Researcher: The target is a bacterial HPr-rel-A system PqqD family protein: METPQKLRDLAISESGFLFDPHTGATFTTNSVGMAILEGLREGISKQELVDRLHERFDVRGDDVVRDLGDFVHLLQRNDLVPHDFDLV

The starting antibody Fv, numbered sequentially along each chain, is: VH: QVQLVQSGAEVKKPGASVKVSCKASGYTFTNHPINWVRQATGQGLEWMGGMYPHNGKTGYAQKFQGRVTMTTNTAISTAYMELSSLRSEDTAVYYCVRFGMDESKPLSPVTLDPWGQGTLVTVSS VL: QSVLTQPPSASGTPGQRVTISCSGSSSDIGKFSMSWYQQLPGTAPKLLIYSNNQRPSGVPDRFSGSKSGTSASLAIGGLQSEDEADYYCAAIRIFSDEWVVFGGGTRLTVL

Predicted complex (target, then binder):
């Protein structure tokens, strides 16, 4: 899966601040959001990302799938990925 | 309710130092950097510097390098700004202000919110 | 000297629409999202607009923000006497040496 250029260009501080040079917006994220962003930038599959999150955060698998979908939606709403981006 | 409450007004002579405190409540103190902004009477807002409470990292505006020190006491959720070698042009209201973000969301824009009530420091001979 | 330039004053009559500009270089406004702060007389500044055009809860929809190129604008529709205040644009530049840059401020008078 090709990693969107916007995600590759995202600047991340050690303190969890994110800067999108394309829009000029500054965000924060939590540990789960950081793990999702790392997986997306690596280009791993949806299932591989779900498995990684389930194992790392000791959460139920169906909650992970929903939360991942919600996070991708937030990325789209904030122009951090293309509108038609879909995680497969 | 997120709140920043600052110490009271101070009157100082030129050459002295002042230390203003800013007590935070209603949020996880170490998650949000604190900024200090001053405003001379009838003048605009001037960023002085900021601090990351979780690791002590600071950033100071060049104008104040060498005169300003920003510290925290995380046990009591309090930030401090100390300005030394005071001059009459340092007479101003000093504000603390948090980088605001919604901790309940996995992705949140950063703002300056809330502001402390301000601390008037008067420097006169 | 501020890198973000605002007119020092603006005025309007009740019910009218007023705009306040904020201009800078492409390395400031062109690269960073803008926020706006309202400072009523004798009070601390209050967040009014963030992310160029977003309103926090409790801010009336007659306040709106926009950004185009190296210029940002705050618009106040349906002007009211309580809108008489100082208004500041700002950019958050957390990855630079100066984390926050303010405009010089605009004093709005309601005639």
């Amino acid at each position: 899966m090709e990693t969107p250029q916007k995600l590759r260009d995202l600047a991340i501080s050690e303190s969890g601040f994110l800067f999108d040079p394309h829009t000029g917006a500054t965000f924060t994220t939590n540990s789960v959001g950081m793990a999702i962003l790392e997986g997306l930038r690596e280009g791993i599959s949806k299932q591989e990302l779900v498995d990684r999150l389930h194992e790392r955060f000791d959460v139920r698998g169906d909650d992970v799938v929903r939360d991942l979908g919600d996070f991708v939606h937030l990325l789209q709403r904030n122009d951090l990925v293309p509108h038609d981006f879909d995680l497969v | 309710q997120v709140q920043l409450v600052q110490s009271g007004a101070e009157v100082k002579k030129p050459g002295a130092s002042v230390k203003v405190s800013c007590k935070a409540s209603g949020y996880t103190f170490t998650n949000h950097p604190i900024n200090w902004v001053r405003q001379a009477t009838g003048q605009g807002l001037e960023w002085m510097g900021g601090m990351y409470p979780h690791n002590g990292k600071t950033g100071y505006a060049q104008k104040f390098q060498g005169r300003v020190t920003m510290t925290t006491n995380t046990a009591i959720s309090t930030a401090y700004m100390e300005l030394s070698s005071l001059r009459s042009e340092d007479t101003a209201v000093y504000y603390c202000v948090r980088f605001g973000m919604d901790e309940s969301k996995p992705l949140s824009p950063v703002t300056l919110d809330p502001w402390g009530q301000g601390t008037l420091v008067t420097v006169s001979s | 000297q501020s890198v973000l330039t605002q007119p020092p004053s603006a005025s309007g009559t009740p019910g009218q629409r007023v705009t306040i500009s904020c201009s800078g270089s492409s390395s400031d406004i062109g690269k960073f999202s803008m926020s706006w702060y309202q400072q009523l007389p004798g009070t601390a500044p209050k967040l009014l607009i963030y992310s160029n055009n977003q309103r926090p809860s409790g801010v009336p929809d007659r306040f709106s923000g926009s950004k185009s190129g190296t210029s940002a604008s705050l618009a106040i529709g349906g002007l009211q006497s309580e809108d008489e205040a100082d208004y500041y644009c700002a950019a958050i530049r957390i990855f630079s040496d100066e984390w926050v840059v303010f405009g010089g401020g605009t004093r709005l008078t309601v005639l």

Modeller: Every structure and outcome here is a computed prediction, with no measurement behind it.

Researcher: What's heavy Phe99→Glu likely to do to binding?

Modeller: Likely diminish it. This CDR-H3 ring only grazes target Phe17, but with glutamate the complex has no reliable predicted pose. A charge may be costly beside that aromatic surface.

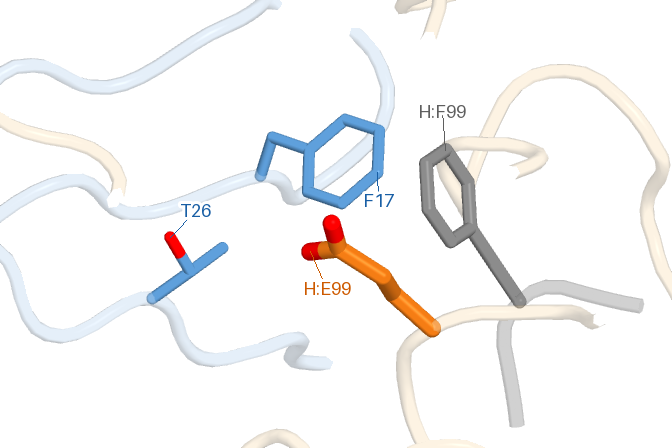
Heavy Phe99→Glu, with the old side chain gray, the new one orange, and target Phe17 and Thr26 blue. The close-ups each come from a single predicted structure, whose polar contacts are dashed; the text goes by what most predictions agree on, which may be fewer bonds.

Researcher: Would light Phe95→Ser make the binder better?

Modeller: Probably not; it looks worse. The CDR-L3 phenylalanine rests against target Ala11, Ile12, Ser13, Phe17, Leu18 and Phe19. Small, polar serine presumably cannot cover that largely nonpolar patch, and the antibody's placement becomes uncertain.

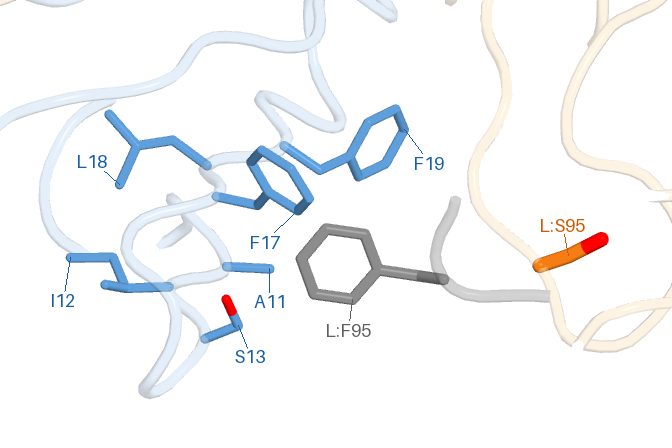
Light Phe95→Ser beside target Ser13, Phe17, Leu18 and Phe19.

Researcher: Is heavy Ser108→Arg an improvement over the working design?

Modeller: No, it's a predicted step backward. This CDR-H3 serine forms a backbone-to-backbone hydrogen bond with target Thr28. Arginine leaves no dependable pose, perhaps because its bulk keeps the backbones apart.

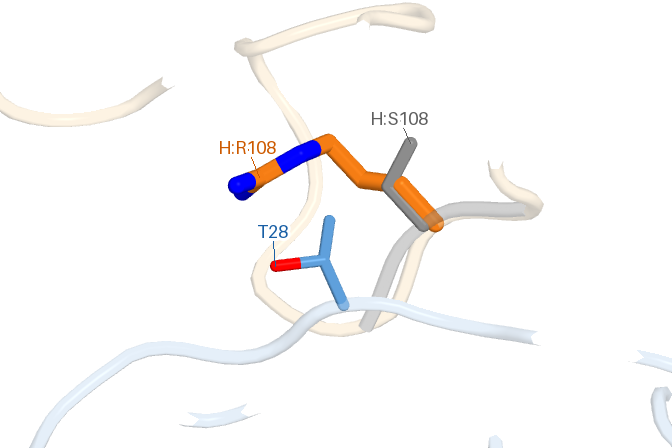
Heavy Ser108→Arg beside target Thr28.

Researcher: Is binding better after heavy His54→Asp, heavy Pro106→Tyr and light Asp28→Glu, or not?

Modeller: Not better; it's predicted to be about unchanged. Heavy Asp54 loses histidine's hydrogen bond to target Ser15. Heavy Tyr106 keeps proline's backbone bond to target Thr29 and contact with Phe71, trades Leu74 for Asn30, Val32 and Asp67, and hydrogen-bonds to that aspartate. Light residue 28 has no lasting contact either way, while light Lys31 gains a backbone bond with target Gly24. Gains and losses may cancel. The starting sequence remains the working design.

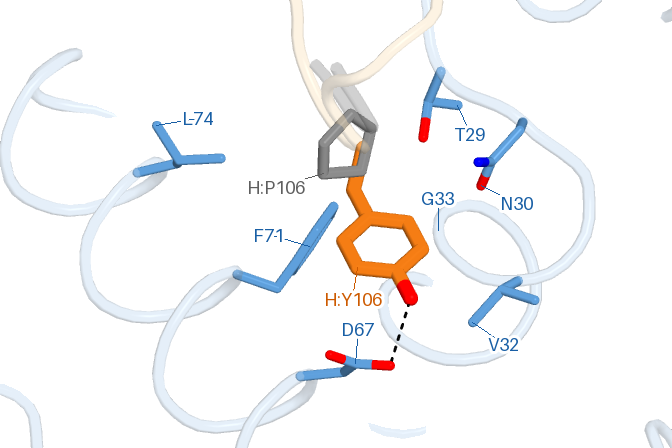
Heavy Pro106→Tyr among target Thr29, Val32, Asp67 and Phe71.

Researcher: What's heavy Ser108→Leu likely to do to binding?

Modeller: Likely weaken it. Where serine pairs with the backbone of target Thr28, leucine yields no trustworthy arrangement. Since charged and nonpolar replacements both fare worse, I suspect size matters here.

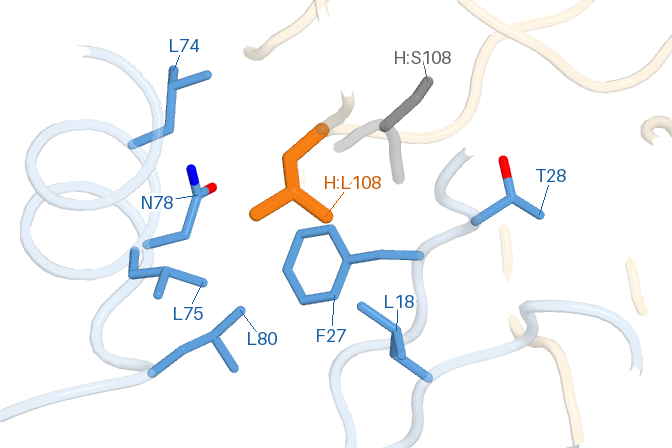
Heavy Ser108→Leu with target Phe27, Thr28 and Leu74.

Researcher: Would heavy Lys57→Arg, heavy Leu107→Ile and light Ser33→Ala make the binder better?

Modeller: Probably, yes. In CDR-H2, heavy Arg57 hydrogen-bonds to target Ser15, where lysine has no stable contact, though heavy His54 loses its own bond there. Heavy Ile107 keeps target Phe27 and Leu74 and exchanges Asn78 and Leu80 for Leu18, Phe71 and Leu75, a more hydrophobic setting. Light Ala33 retains the backbone bond with target Gly24 and adds packing against Gly24 and Ala25. No replacement can be credited alone, and all three enter the working design.

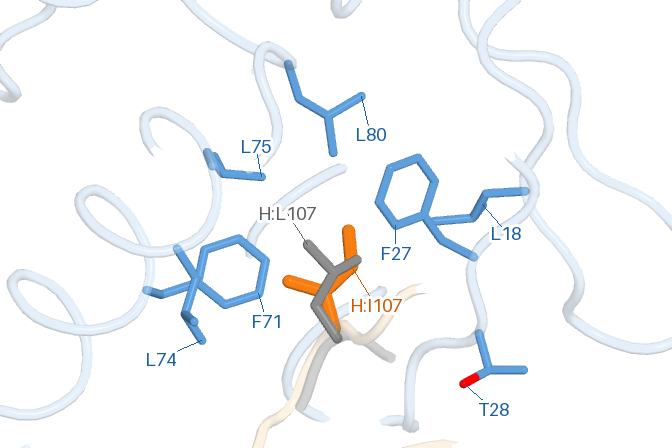
Heavy Leu107→Ile among target Leu18, Phe27, Phe71, Leu74 and Leu75.

Researcher: Is the design with heavy Pro106→Leu, light Lys31→Thr and light Ala33→Leu an improvement?

Modeller: No, it's predicted to be a large step backward. Heavy Pro106 makes backbone bonds to target Thr29 and Asn30, light Lys31 brushes target Phe19 and Gly24, and light Ala33 sits against that glycine. Leucine might crowd this close approach, but without a credible new pose the cause stays open.

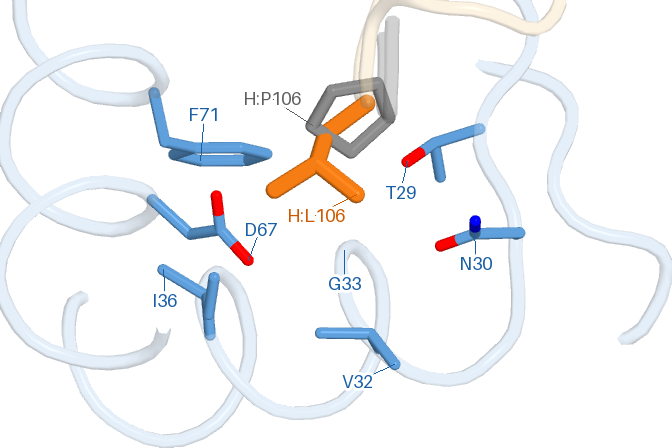
Heavy Pro106→Leu near target Thr29, Asn30 and Phe71.

Researcher: Is binding better after light Asn52→Tyr and light Phe95→Val, or not?

Modeller: It's modelled as worse. Light Asn52, in CDR-L2, hydrogen-bonds to the backbone of target Thr23, and light Phe95 lies against target Ser13 and Phe19. The variant has no settled placement, and losing either the amide or the ring could be responsible.

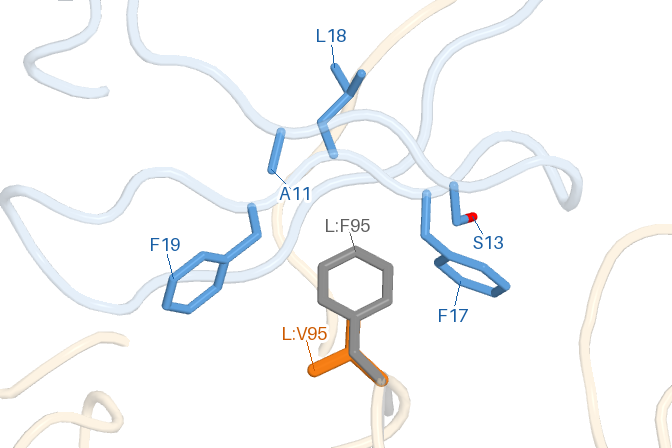
Light Phe95→Val, laid onto the earlier design's pose, near target Ser13 and Phe19.

Researcher: What's light Ile94→Phe likely to do to binding?

Modeller: Likely nothing. Either CDR-L3 side chain meets target Phe17. Light Phe95 gains target Leu18, while heavy Arg57 loses its bond to target Ser15 and light Ala33 its packing against target Gly24. It looks like an even trade, and isoleucine stays.

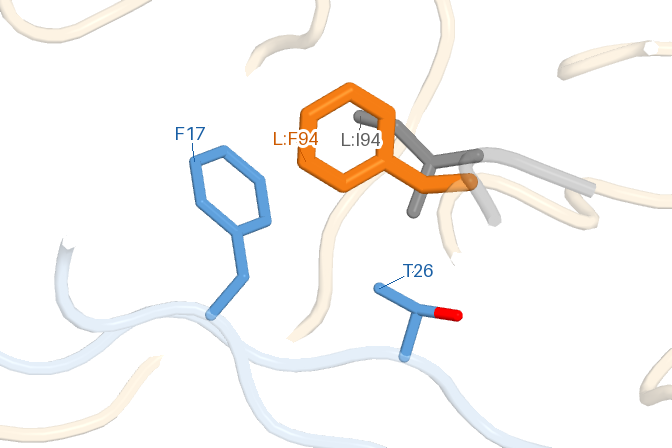
Light Ile94→Phe beside target Phe17 and Thr26.

Researcher: Would light Phe95→Thr make the binder better?

Modeller: Probably not; it looks far worse. The ring covering target Ser13 and Phe19 is gone, and no convincing pose emerges. Together with the serine and valine designs, this suggests a need for a large hydrophobic face.

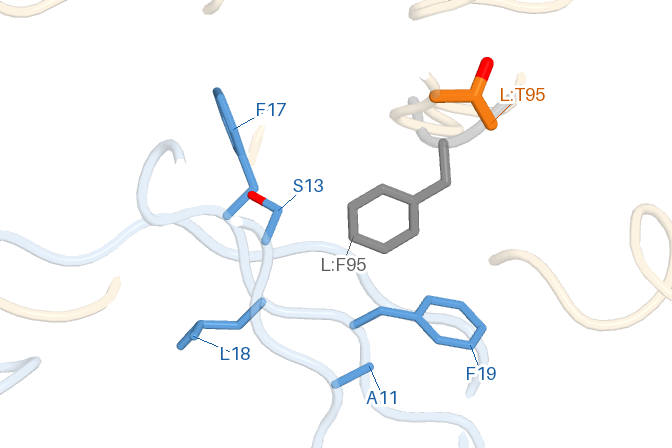
Light Phe95→Thr near target Ser13, Phe17 and Phe19.

Researcher: Is light Phe32→Asn an improvement over the working design?

Modeller: No, the prediction is a major setback. This CDR-L1 ring leans on target Phe19. A polar amide probably cannot replace that aromatic contact, and the variant cannot be placed reliably.

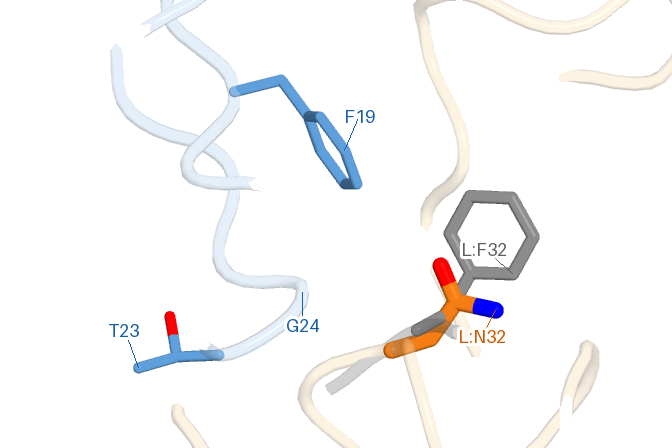
Light Phe32→Asn beside target Phe19, Thr23 and Gly24.

Researcher: Is binding better after light Ile92→Thr, or not?

Modeller: Better, yes, as modelled. Both CDR-L3 residues merely skim target Thr26, so local contacts don't explain it. Elsewhere, heavy Tyr52 and Asn55 gain hydrogen bonds to the backbones of target Thr29 and Ser15 respectively, and heavy Arg57 settles against that serine. Heavy Met101 loses target Thr28, and heavy Ile107 loses target Leu18 and Leu74. The antibody may sit a little differently. Light Thr92 joins the working design.

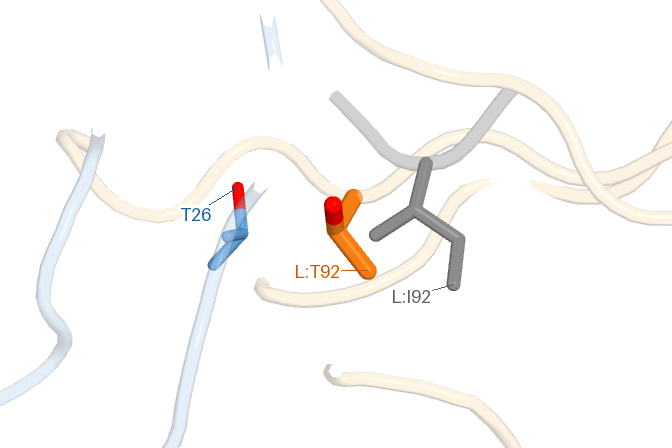
Light Ile92→Thr beside target Thr26.

Researcher: What are heavy Ile107→Glu, light Lys31→Val and light Ala33→Gly likely to do to binding?

Modeller: Likely diminish it sharply. Heavy Ile107 nestles among target Phe27, Phe71, Leu75 and Leu80, where burying a charge should be costly. However, light Lys31 contacts target Phe19, and glycine could loosen the light backbone that pairs with target Gly24. The new pose is unresolved, and any of the three could contribute.

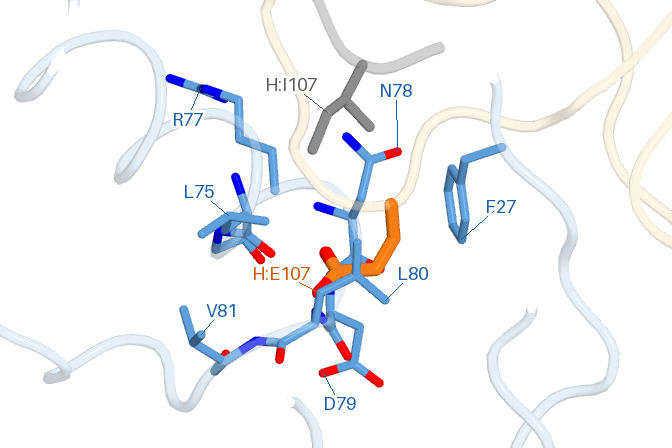
Heavy Ile107→Glu, laid onto the earlier design's pose, near target Phe27, Leu75 and Leu80.

Researcher: Would heavy Met101→Tyr with light Ile94→Phe make the binder better?

Modeller: Probably not; it looks much worse. Heavy Tyr101 reaches target Thr28, whereas methionine now has no consistent contact. Light Phe94 keeps target Phe17 but drops Thr26. Although light Phe95 gains packing, heavy Tyr52 and Asn55 lose their bonds to the target backbone, and heavy Arg57 leaves target Ser15. Light Phe94 alone looks neutral in an earlier design, which casts suspicion on the new tyrosine without isolating it.

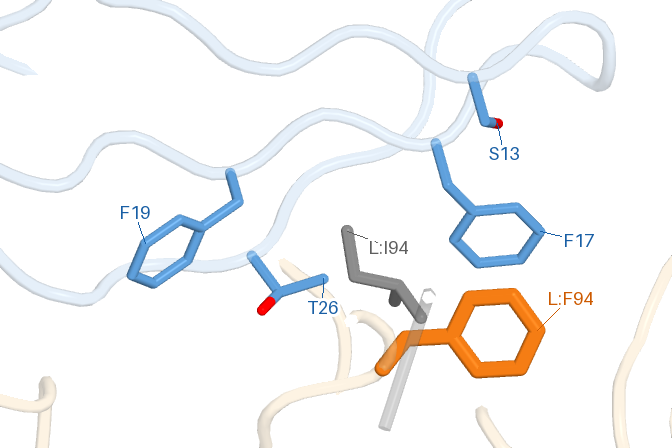
Light Ile94→Phe among target Ser13, Phe17, Phe19 and Thr26.

Researcher: Is heavy Pro106→Tyr with heavy Pro109→Leu an improvement over the working design?

Modeller: Yes, a predicted improvement. Heavy Tyr106 keeps the backbone bond to target Thr29 and contact with Phe71, exchanging Leu74 for Val32, Ile36 and Asp67. Heavy Leu109 meets target Phe27, as proline does. Heavy Lys105 leaves target Leu74 and forms a salt bridge with Asp67. The larger ring may span the target's helices better, but its other appearance is in a neutral design, so the credit belongs to the pair. Both are kept.

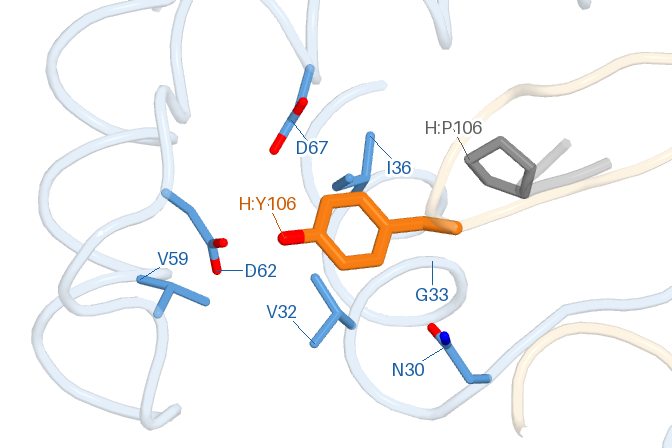
Heavy Pro106→Tyr among target Val32, Ile36 and Asp67.

Researcher: Which design is best overall?

Modeller: The one carrying heavy Arg57, Tyr106, Ile107 and Leu109 with light Ala33 and Thr92, predicted to bind far better than the start: VH: QVQLVQSGAEVKKPGASVKVSCKASGYTFTNHPINWVRQATGQGLEWMGGMYPHNGRTGYAQKFQGRVTMTTNTAISTAYMELSSLRSEDTAVYYCVRFGMDESKYISLVTLDPWGQGTLVTVSS VL: QSVLTQPPSASGTPGQRVTISCSGSSSDIGKFAMSWYQQLPGTAPKLLIYSNNQRPSGVPDRFSGSKSGTSASLAIGGLQSEDEADYYCAATRIFSDEWVVFGGGTRLTVL

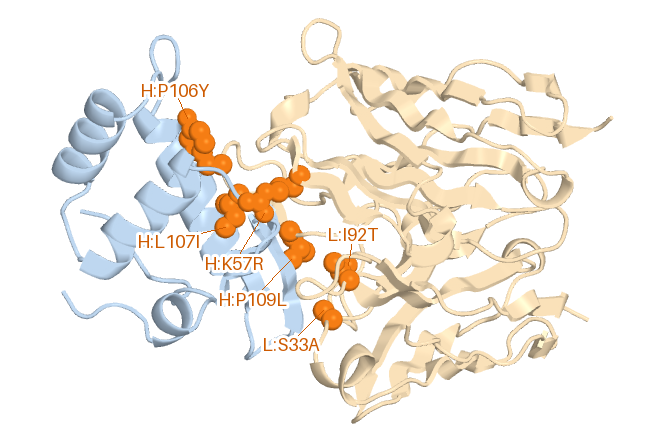
The final complex, with the target pale blue, the binder pale orange and side chains that differ from the start as orange spheres.

Researcher: What does this target want from a binder?

Modeller: The predictions favor a CDR-H3 that pairs its backbone with the target's strand, heavy Ser108 with target Thr28 and heavy Val110 with target Thr26. Heavy 108 does best small and heavy 107 hydrophobic, facing target Phe27 and Phe71, with heavy Tyr106 and Leu109 favored together. Heavy Asp102 and Lys105 add salt bridges to target Arg77 and to target Asp62 and Asp67 respectively, while CDR-H2 offers hydrogen bonds to the target backbone.

On the light chain, they favor aromatic Phe32 and Phe95 around target Phe19, a hydrophobic residue 94 against target Phe17, threonine at 92 and, more tentatively, alanine at 33. They disfavor shrinking those rings, enlarging heavy 108, and putting an acidic side chain at heavy 99 or, less certainly, heavy 107.